The starting design was an 83-residue minibinder that laid a three-stranded sheet and a helix against a bacterial thioesterase domain-containing protein.

Target sequence: MPCIKPPLSPFGAFVGVTIDDYAEGKATCSIVLKDCHLNNGGRVHGGVLSSLADTAAGAAVRSVRPEHTFAATTDLSISFLRPPTGDKLTAVAEVFHAGKQLYRVEINIFSKNKLVAKSEATFMIVEAMIPPR

Starting binder sequence: HSDDEDDALYEAIIEAYAPDAREEAKAFIREVDGPDFDEPRNPDLDGPPFVDLYDDGFFFLFFPYFNYATGSLKVVFIPYPAQ

This is the structural model for those sequences.
């Protein structure tokens, strides 16, 4: 059975990411930009974009990962294509490969409907240990 | 707008079950990994656990951790109701 949407991780909540939707190997996440997300030059810190991409990818994987598994990011690449100009970033993630051990995700990040970053992530699927009771 | 209701439910589950689930998870990890388990280098086990909640009311609290001797990421799921 599919899980009900989980809460954000403490790090996701600290950065300010919102999981807006996730299902069927896809997810949409967003962040409302604050001063803490900017570098000294007033530009969005690249770490914010990477954190948003990873969160969106994780949500997309969680929507389709097998029961009793955990998905951990093993690789994330990101290309910063243009500076964000709005006060909100939106990430759209889609799983494009779901293997036995590895899931691969494409992530596009938008500001004012313009593509500002493109990312690809790989997740390792870890099967759970369940203590006997 | 159901996100606030879901967040409140997850928070209630963590508050009610996380302390006992964490101690059960740690005890199992020590049994399975023995001297290879390094609790000081796994401080994330003391933080809030992740939760999988299903439509039928079953849920798991789960605790990922790193085995430093084997270089492996592992995870323990603590089911509710108990199985």
């Amino acid at each position: 059975m599919p899980c009900i949407k989980p809460p954000l991780s403490p790090f996701g909540a600290f950065v300010g990411v919102t999981i807006d939707d996730y299902a069927e190997g896809k997810a949409t996440c967003s962040i409302v930009l604050k001063d803490c997300h900017l570098n000294n030059g007033g530009r969005v810190h690249g770490g914010v974009l990477s954190s948003l991409a990873d969160t969106a990818a994780g949500a997309a994987v969680r929507s389709v990962r097998p029961e009793h598994t955990f998905a951990a990011t093993t690789d994330l690449s990101i290309s910063f294509l243009r500076p964000p100009t709005g006060d909100k970033l939106t990430a759209v993630a889609e799983v494009f490969h779901a293997g036995k051990q590895l899931y691969r995700v494409e992530i596009n990040i938008f500001s004012k409907n313009k593509l500002v970053a493109k990312s690809e992530a790989t997740f390792m699927i870890v099967e759970a240990m369940i203590p006997p009771r | 707008h159901s996100d606030d209701e879901d967040d409140a439910l997850y928070e209630a589950i963590i508050e009610a079950y996380a302390p006992d689930a964490r101690e059960e998870a740690k005890a199992f990890i020590r049994e399975v990994d023995g001297p290879d388990f390094d609790e000081p280098r796994n401080p994330d086990l003391d933080g809030p656990p992740f939760v999988d909640l299903y439509d039928d009311g079953f849920f798991f609290l789960f605790f990922p951790y790193f085995n430093y001797a084997t270089g492996s990421l592992k995870v323990v799921f603590i089911p509710y109701p108990a199985q």

The binder's first strand paired with the target's N-terminal segment at Ile4, and its third strand paired with the C-terminal segment at Met129. Between them, hydrophobic side chains on the sheet surrounded target Phe70 and His68. All structures and binding effects here are model predictions, and experiments might show otherwise.

The first candidate combined E24S and P64W. Binder Glu24, on the helix, had formed a salt bridge with target Arg133, while Pro64, on the second strand, rested against target Phe70. Computed binding went down sharply, and the binder could not be placed reliably. The lost charge pair, the bulky indole or both may have been responsible.

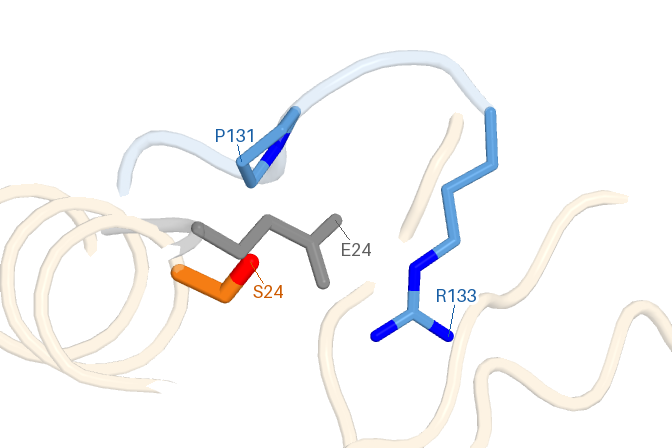
E24S laid onto the parent's pose near target Pro131 and Arg133, with the old side chain gray, the new one orange and target residues blue. Each close-up shows one of several predicted models, with close polar atoms joined by dashes; only those that persist from model to model count as bonds in the text.

Next came D7Y and P48L. The binder's helical Asp7 had only grazed target Pro7, and its loop residue Pro48 had no lasting partner. This candidate was predicted to bind much more weakly and had no dependable binding mode. The sparse original contacts did not explain the loss.

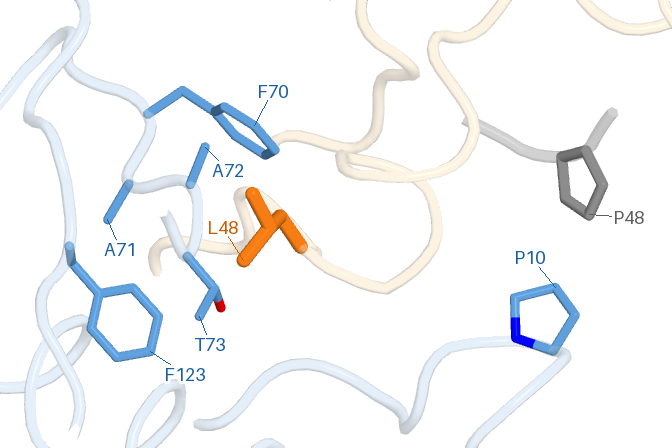
P48L overlaid on the parent's pose, with target residues including Phe70, Ala72 and Phe123.

D55E lengthened an acidic binder loop residue that had brushed target Met1, Pro2 and Ile4. It underperformed in silico, and its placement was uncertain. The charge was unchanged, and those faint contacts offered no clear reason.

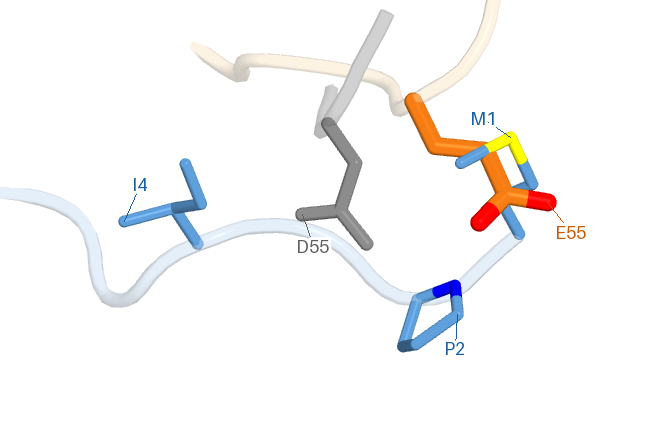
D55E superimposed on the parent's pose beside target Met1, Pro2 and Ile4.

Y10R was paired with another mutation at that loop position, D55I. Tyr10, on the binder helix, had hydrogen-bonded to the backbone of target Ile4 and Lys5 and lain against Lys5 and Pro7. Predicted binding was far weaker, with no trustworthy complex. Arginine may have been a poor substitute for a flat ring along this proline-rich stretch, although the mutations were not separated.

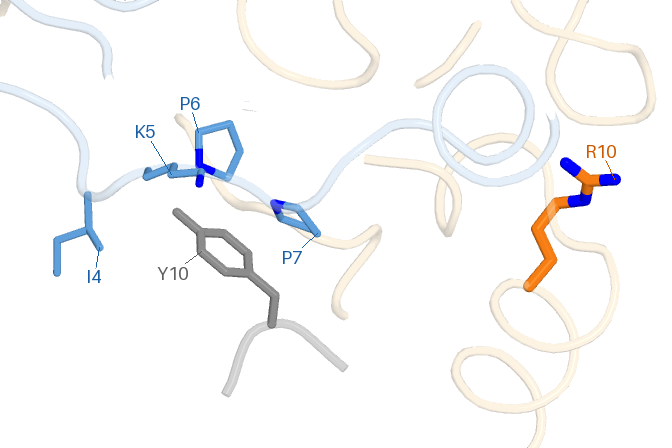
Y10R laid onto the parent's pose, with target Ile4, Lys5, Pro6 and Pro7.

Y54F and F77I altered the binder's first and third strands. Tyr54 had covered target Met1 and Cys3, while Phe77 touched target His68 and Ala128 and shared a backbone hydrogen bond with Met129. The modelled interface deteriorated badly, leaving the binder's position unresolved. Either the missing hydroxyl or the exchange of a ring for a short, branched side chain could have contributed.

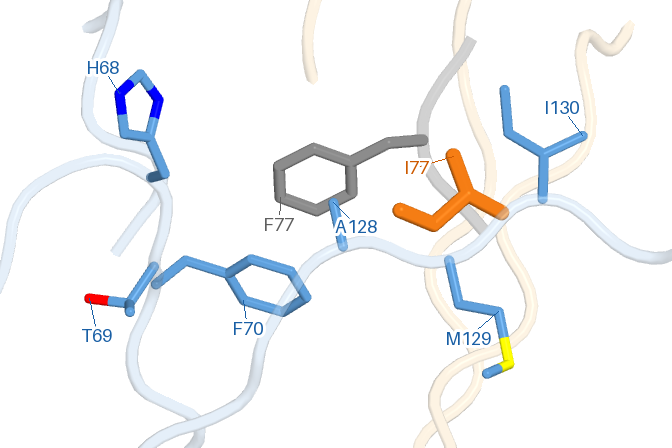
F77I among target residues including His68, Phe70, Ala128 and Met129.

I78T and Q83R fell near the binder's C-terminus. Ile78, on the third strand, had leaned on target Pro131, and the terminal Gln83 made only glancing contact with target Arg133. This candidate was predicted to bind far more weakly, and its orientation was in doubt. Threonine may have covered the proline less well, and the added arginine may have repelled the target's own.

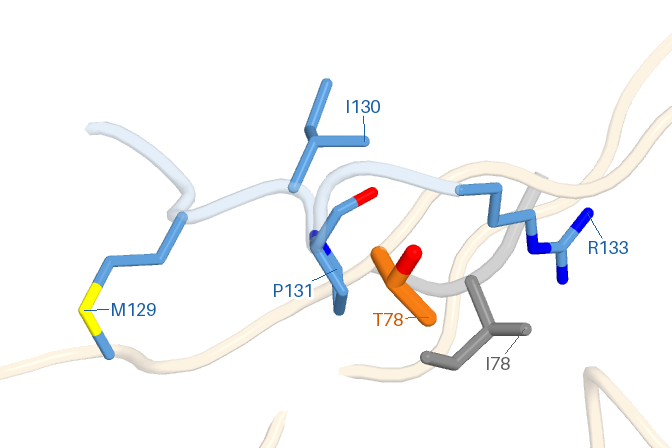
I78T overlaid on the parent's pose, with target Met129, Ile130, Pro131 and Arg133.

Y54A, by itself, removed the binder ring that lay over target Met1 and Cys3. Computed binding dropped steeply, and no credible arrangement emerged. A methyl group probably offered too little surface to support the target's N-terminus.

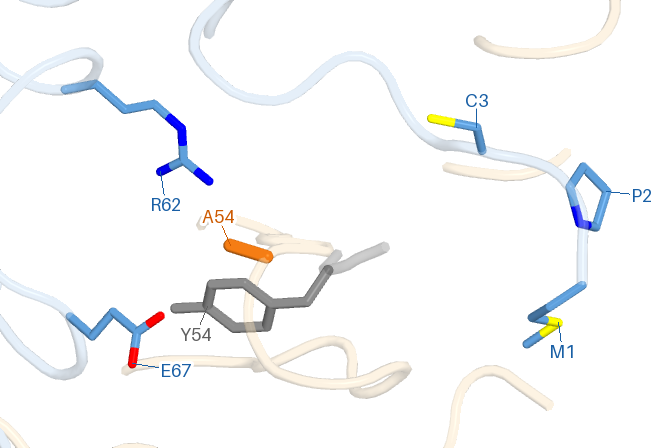
Y54A with target Met1, Pro2, Cys3, Arg62 and Glu67.

F58S replaced a phenylalanine on the binder's second strand that had no persistent target contact. The candidate was predicted to bind more tightly and became the parent sequence. Ser58 made no regular contact either, but binder Phe77 now reached target Thr69. The benefit was presumably indirect, perhaps through a change in how the sheet settled.

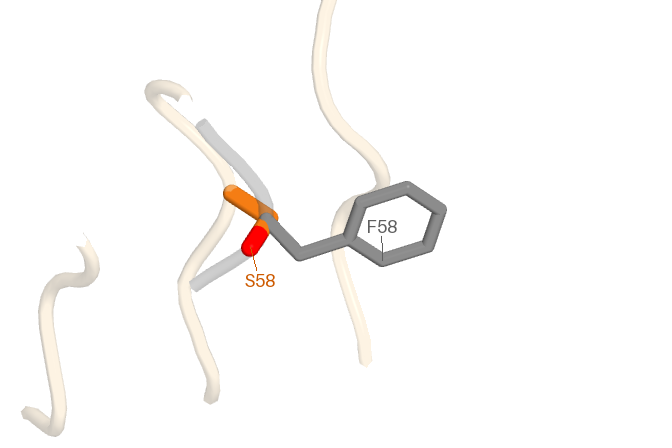
F58S, with no target residue near enough to be drawn.

P64W was then tried alone, replacing the binder proline next to target Phe70. Predicted binding was weaker than for the new parent sequence, and the placement was uncertain. Tryptophan was probably too large for a spot where several binder side chains already shared one target ring.

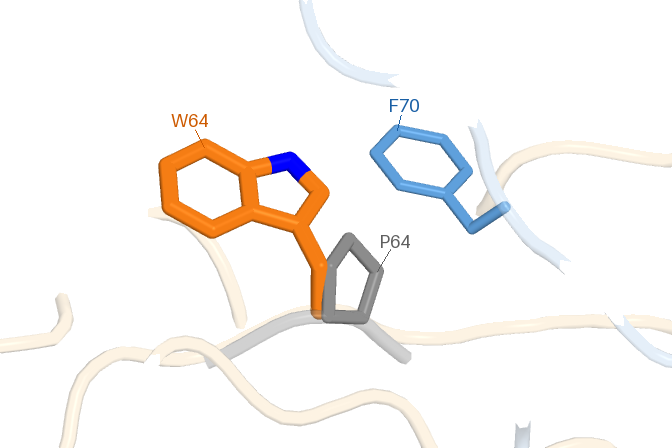
P64W beside target Phe70.

D52Y and D55G removed two binder carboxylates. Asp52, on the first strand, had touched target Cys3 and formed salt bridges with Arg62 and Arg65, whereas Asp55 only skimmed target Pro2 and Ile4. The pair underperformed heavily in silico, with no well-defined complex. Leaving the arginines without their acidic partner was a plausible cause, though glycine may also have loosened the loop.

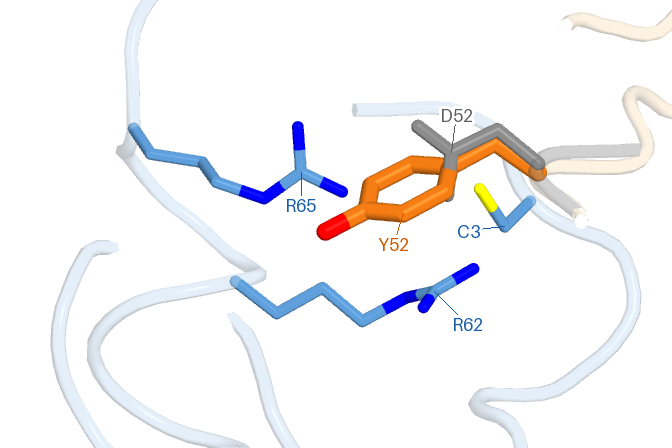
D52Y superimposed on the parent's pose, with target Cys3, Arg62 and Arg65.

L73S put a small polar residue on the binder's third strand, where leucine had contacted target Phe70, Met124 and Val126. Computed binding was essentially unchanged, and the parent sequence was kept. Ser73 touched only Val126, and binder Asp52 lost its contact with target Cys3. However, target Glu127 gained a contact with binder Lys74 and a backbone hydrogen bond with binder Val75, so longer strand pairing may have offset the lost hydrophobic surface.

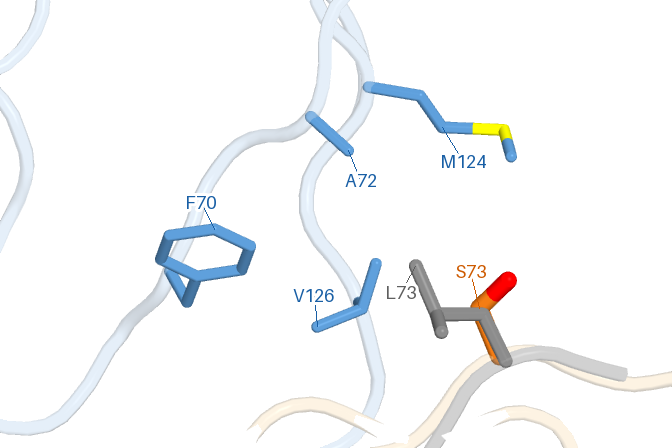
L73S with target Phe70, Ala72, Met124 and Val126.

D55N neutralized the binder loop aspartate that sat at the edge of target Pro2 and Ile4. Predicted binding held about level, and the mutation was not carried forward. Asn55 just reached Ile4, while binder Ala82 made contact with target Arg133. The negative charge at position 55 seemed to matter little in this background.

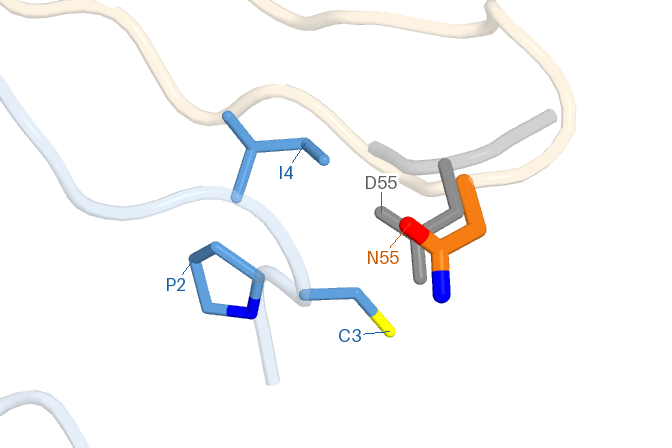
D55N near target Pro2, Cys3 and Ile4.

The next candidate joined D55E with F60N. Binder Asp55 still had only its faint contacts with target Pro2 and Ile4, and Phe60, on the second strand, lay against target His68. The modelled interface improved greatly, and both mutations entered the parent sequence. Glu55 now pressed against target Ile4, while Asn60 merely brushed target Glu67. Elsewhere, binder Asp7, Tyr10 and Tyr54 gained contacts with target Pro7, Ile4 and Glu67, respectively. Binder Phe77 left target Thr69, and binder Pro79 lost both its contact with target Ile130 and its hydrogen bond to Arg133.

The binder appeared to have settled toward the target's N-terminal segment. Because D55E alone had underperformed on the starting design, the longer side chain was not a sufficient explanation. The gain may have come from F60N, or from how the two mutations worked together in the presence of Ser58.

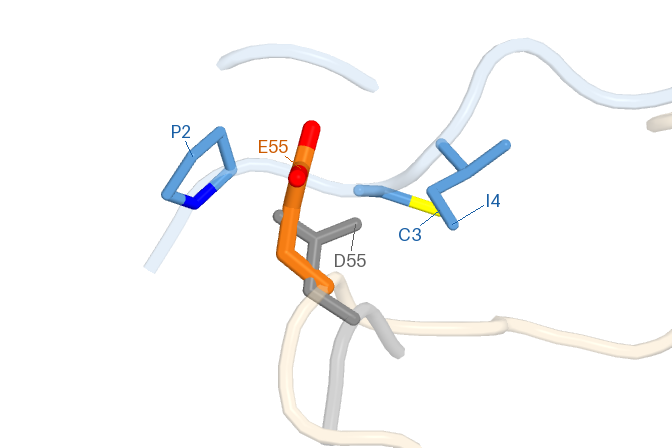
D55E beside target Pro2, Cys3 and Ile4.

L73M and F77M placed two methionines on the binder's third strand. Leu73 had been touching target Met124 and Val126, while Phe77 touched target His68, Ala128 and Ile130 and kept its backbone bond to Met129. Computed binding went up, and this candidate became the parent sequence. Met73 reached target Ala72 and Met124, and Met77 retained His68, Ile130 and the backbone bond. Binder Phe62 picked up target His68 and binder Pro79 regained Ile130, although the salt bridge from binder Glu24 to target Arg133 disappeared. Flexible, unbranched side chains may have let the hydrophobic face fit more closely, but neither mutation was tested alone.

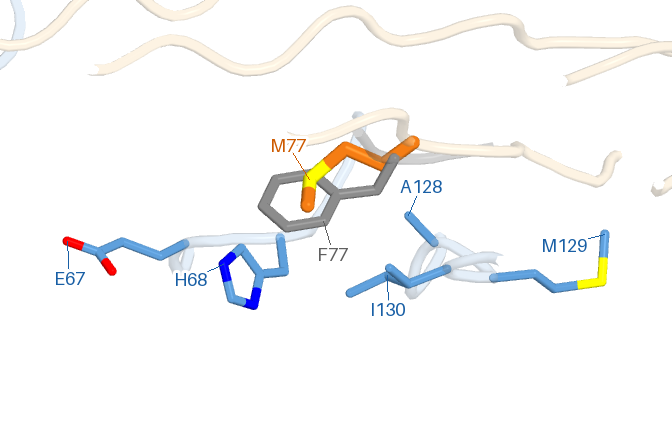
F77M among target Glu67, His68, Ala128, Met129 and Ile130.

F62R and Y65L changed two aromatic residues on the binder's second strand. Phe62 had spanned target His68, Thr69, Phe70 and Ala128, and Tyr65 had rested on target Met129. Predicted binding was much weaker, and no reliable geometry was found. A charge in the hydrophobic centre of the interface was a likely cause, possibly compounded by reduced cover for Met129.

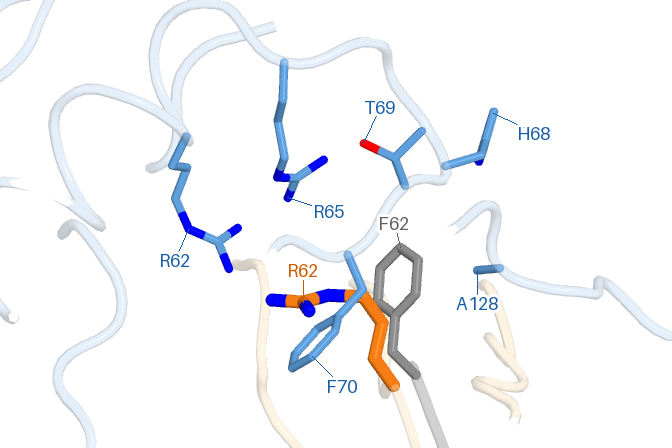
F62R with target Arg62, Arg65, His68, Thr69, Phe70 and Ala128.

E24L and L53K followed. On the binder helix, Glu24 by now only grazed target Pro131, while Leu53, on the first strand, held target Ile4 through both its side chain and a backbone hydrogen bond. The candidate underperformed the parent sequence in silico. Leu24 found no lasting partner, Lys53 kept both interactions with Ile4, and binder Asp7 lost its contact with target Pro7. Lysine was perhaps a less suitable neighbour for the nonpolar isoleucine, though an effect of Leu24 could not be excluded.

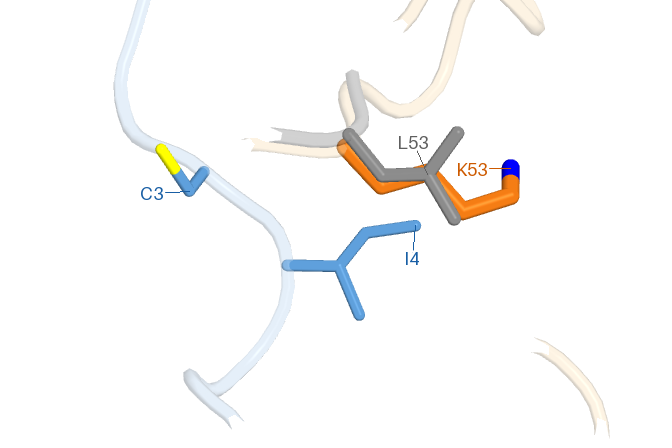
L53K next to target Cys3 and Ile4.

F28Y added a hydroxyl to the ring on the binder helix that lay against target Met129, Pro131 and Pro132. The modelled interface neither improved nor deteriorated appreciably, so phenylalanine was retained. Tyr28 touched the same residues, which suggested that the ring did the work and the hydroxyl was simply tolerated.

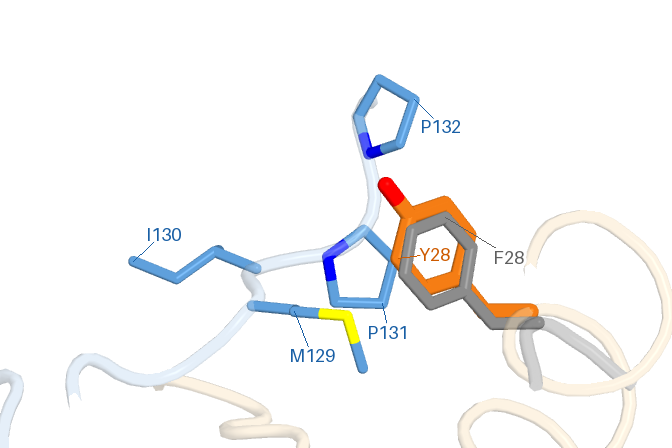
F28Y with target Met129, Ile130, Pro131 and Pro132.

Y54W was combined with M77Q. Binder Tyr54 had covered target Met1 and Cys3, and binder Met77 had contacted target His68 and Ile130 while pairing with the Met129 backbone. Computed binding went down. All those contacts survived, and there were even new hydrogen bonds from Trp54 to the Met1 backbone and from Gln77 to His68. The contacts alone did not account for the decline, but the cost of burying a polar amide or accommodating a larger ring may have outweighed the added bonds.

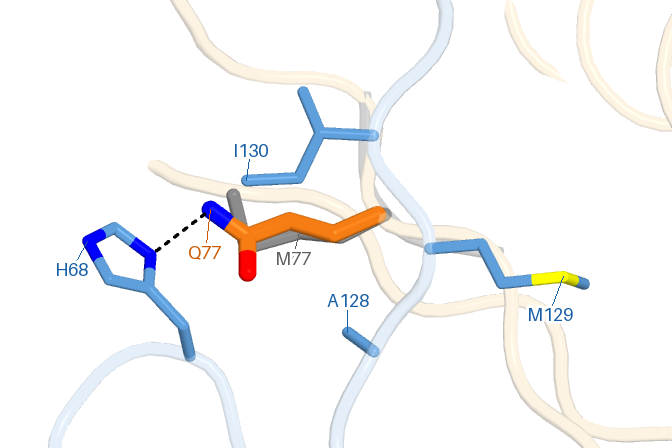
M77Q beside target His68, Ala128, Met129 and Ile130.

F50L and M77Y removed a ring from the binder's first strand and added one to its third. Phe50 had rested against target Phe70, and Met77 against target His68 and Ile130. The candidate was predicted to bind far more weakly. Leu50 still touched Phe70, and Tyr77 kept the methionine's interactions while adding target Ala128, but binder Phe62 lost contact with Phe70. Looser packing around that target ring was a plausible reason, and either mutation could have caused it.

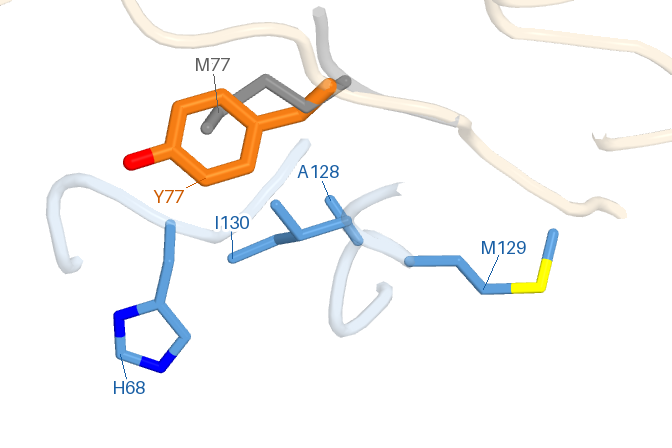
M77Y with target His68, Ala128, Met129 and Ile130.

The best design overall carried D55E, F58S, F60N, L73M and F77M. It far outperformed the starting design in silico, and its interface was modelled with confidence.

Final binder sequence: HSDDEDDALYEAIIEAYAPDAREEAKAFIREVDGPDFDEPRNPDLDGPPFVDLYEDGSFNLFFPYFNYATGSMKVVMIPYPAQ

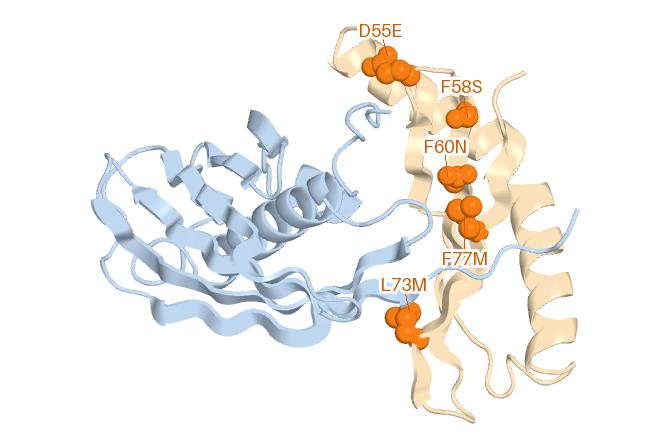
The whole final complex, with the target pale blue, the binder pale orange and the side chains that differ from the start as orange spheres.

Taken together, the predictions favored a binder that paired its backbone with both ends of the target, at Ile4 through position 53 and at Met129 through positions 75 and 77. On the target's N-terminal side, they favored binder Tyr10 along the proline-rich stretch, a nonpolar Leu53, Tyr54 over target Met1 and Cys3, and an acidic residue at 52 facing target Arg62 and Arg65. In the centre, the preferred setting for target Phe70 was aromatic rings at binder positions 50 and 62 beside the compact Pro64 and Val75. On the C-terminal side, it was phenylalanine or tyrosine at 28, a hydrophobic residue at 78 and the methionine pair at 73 and 77, although 73 had also tolerated serine.

At the edge of the interface, the predictions favored serine over phenylalanine at binder position 58, and asparagine at 60 together with glutamate at 55. They disfavored a bulky residue at 64 and a very small one at 54. With less certainty, because those mutations came in pairs, they also argued against positive charge at 10, 53 or 62, against removing the acid at 52, and against trading nonpolar surface at 77 for an extra hydrogen bond.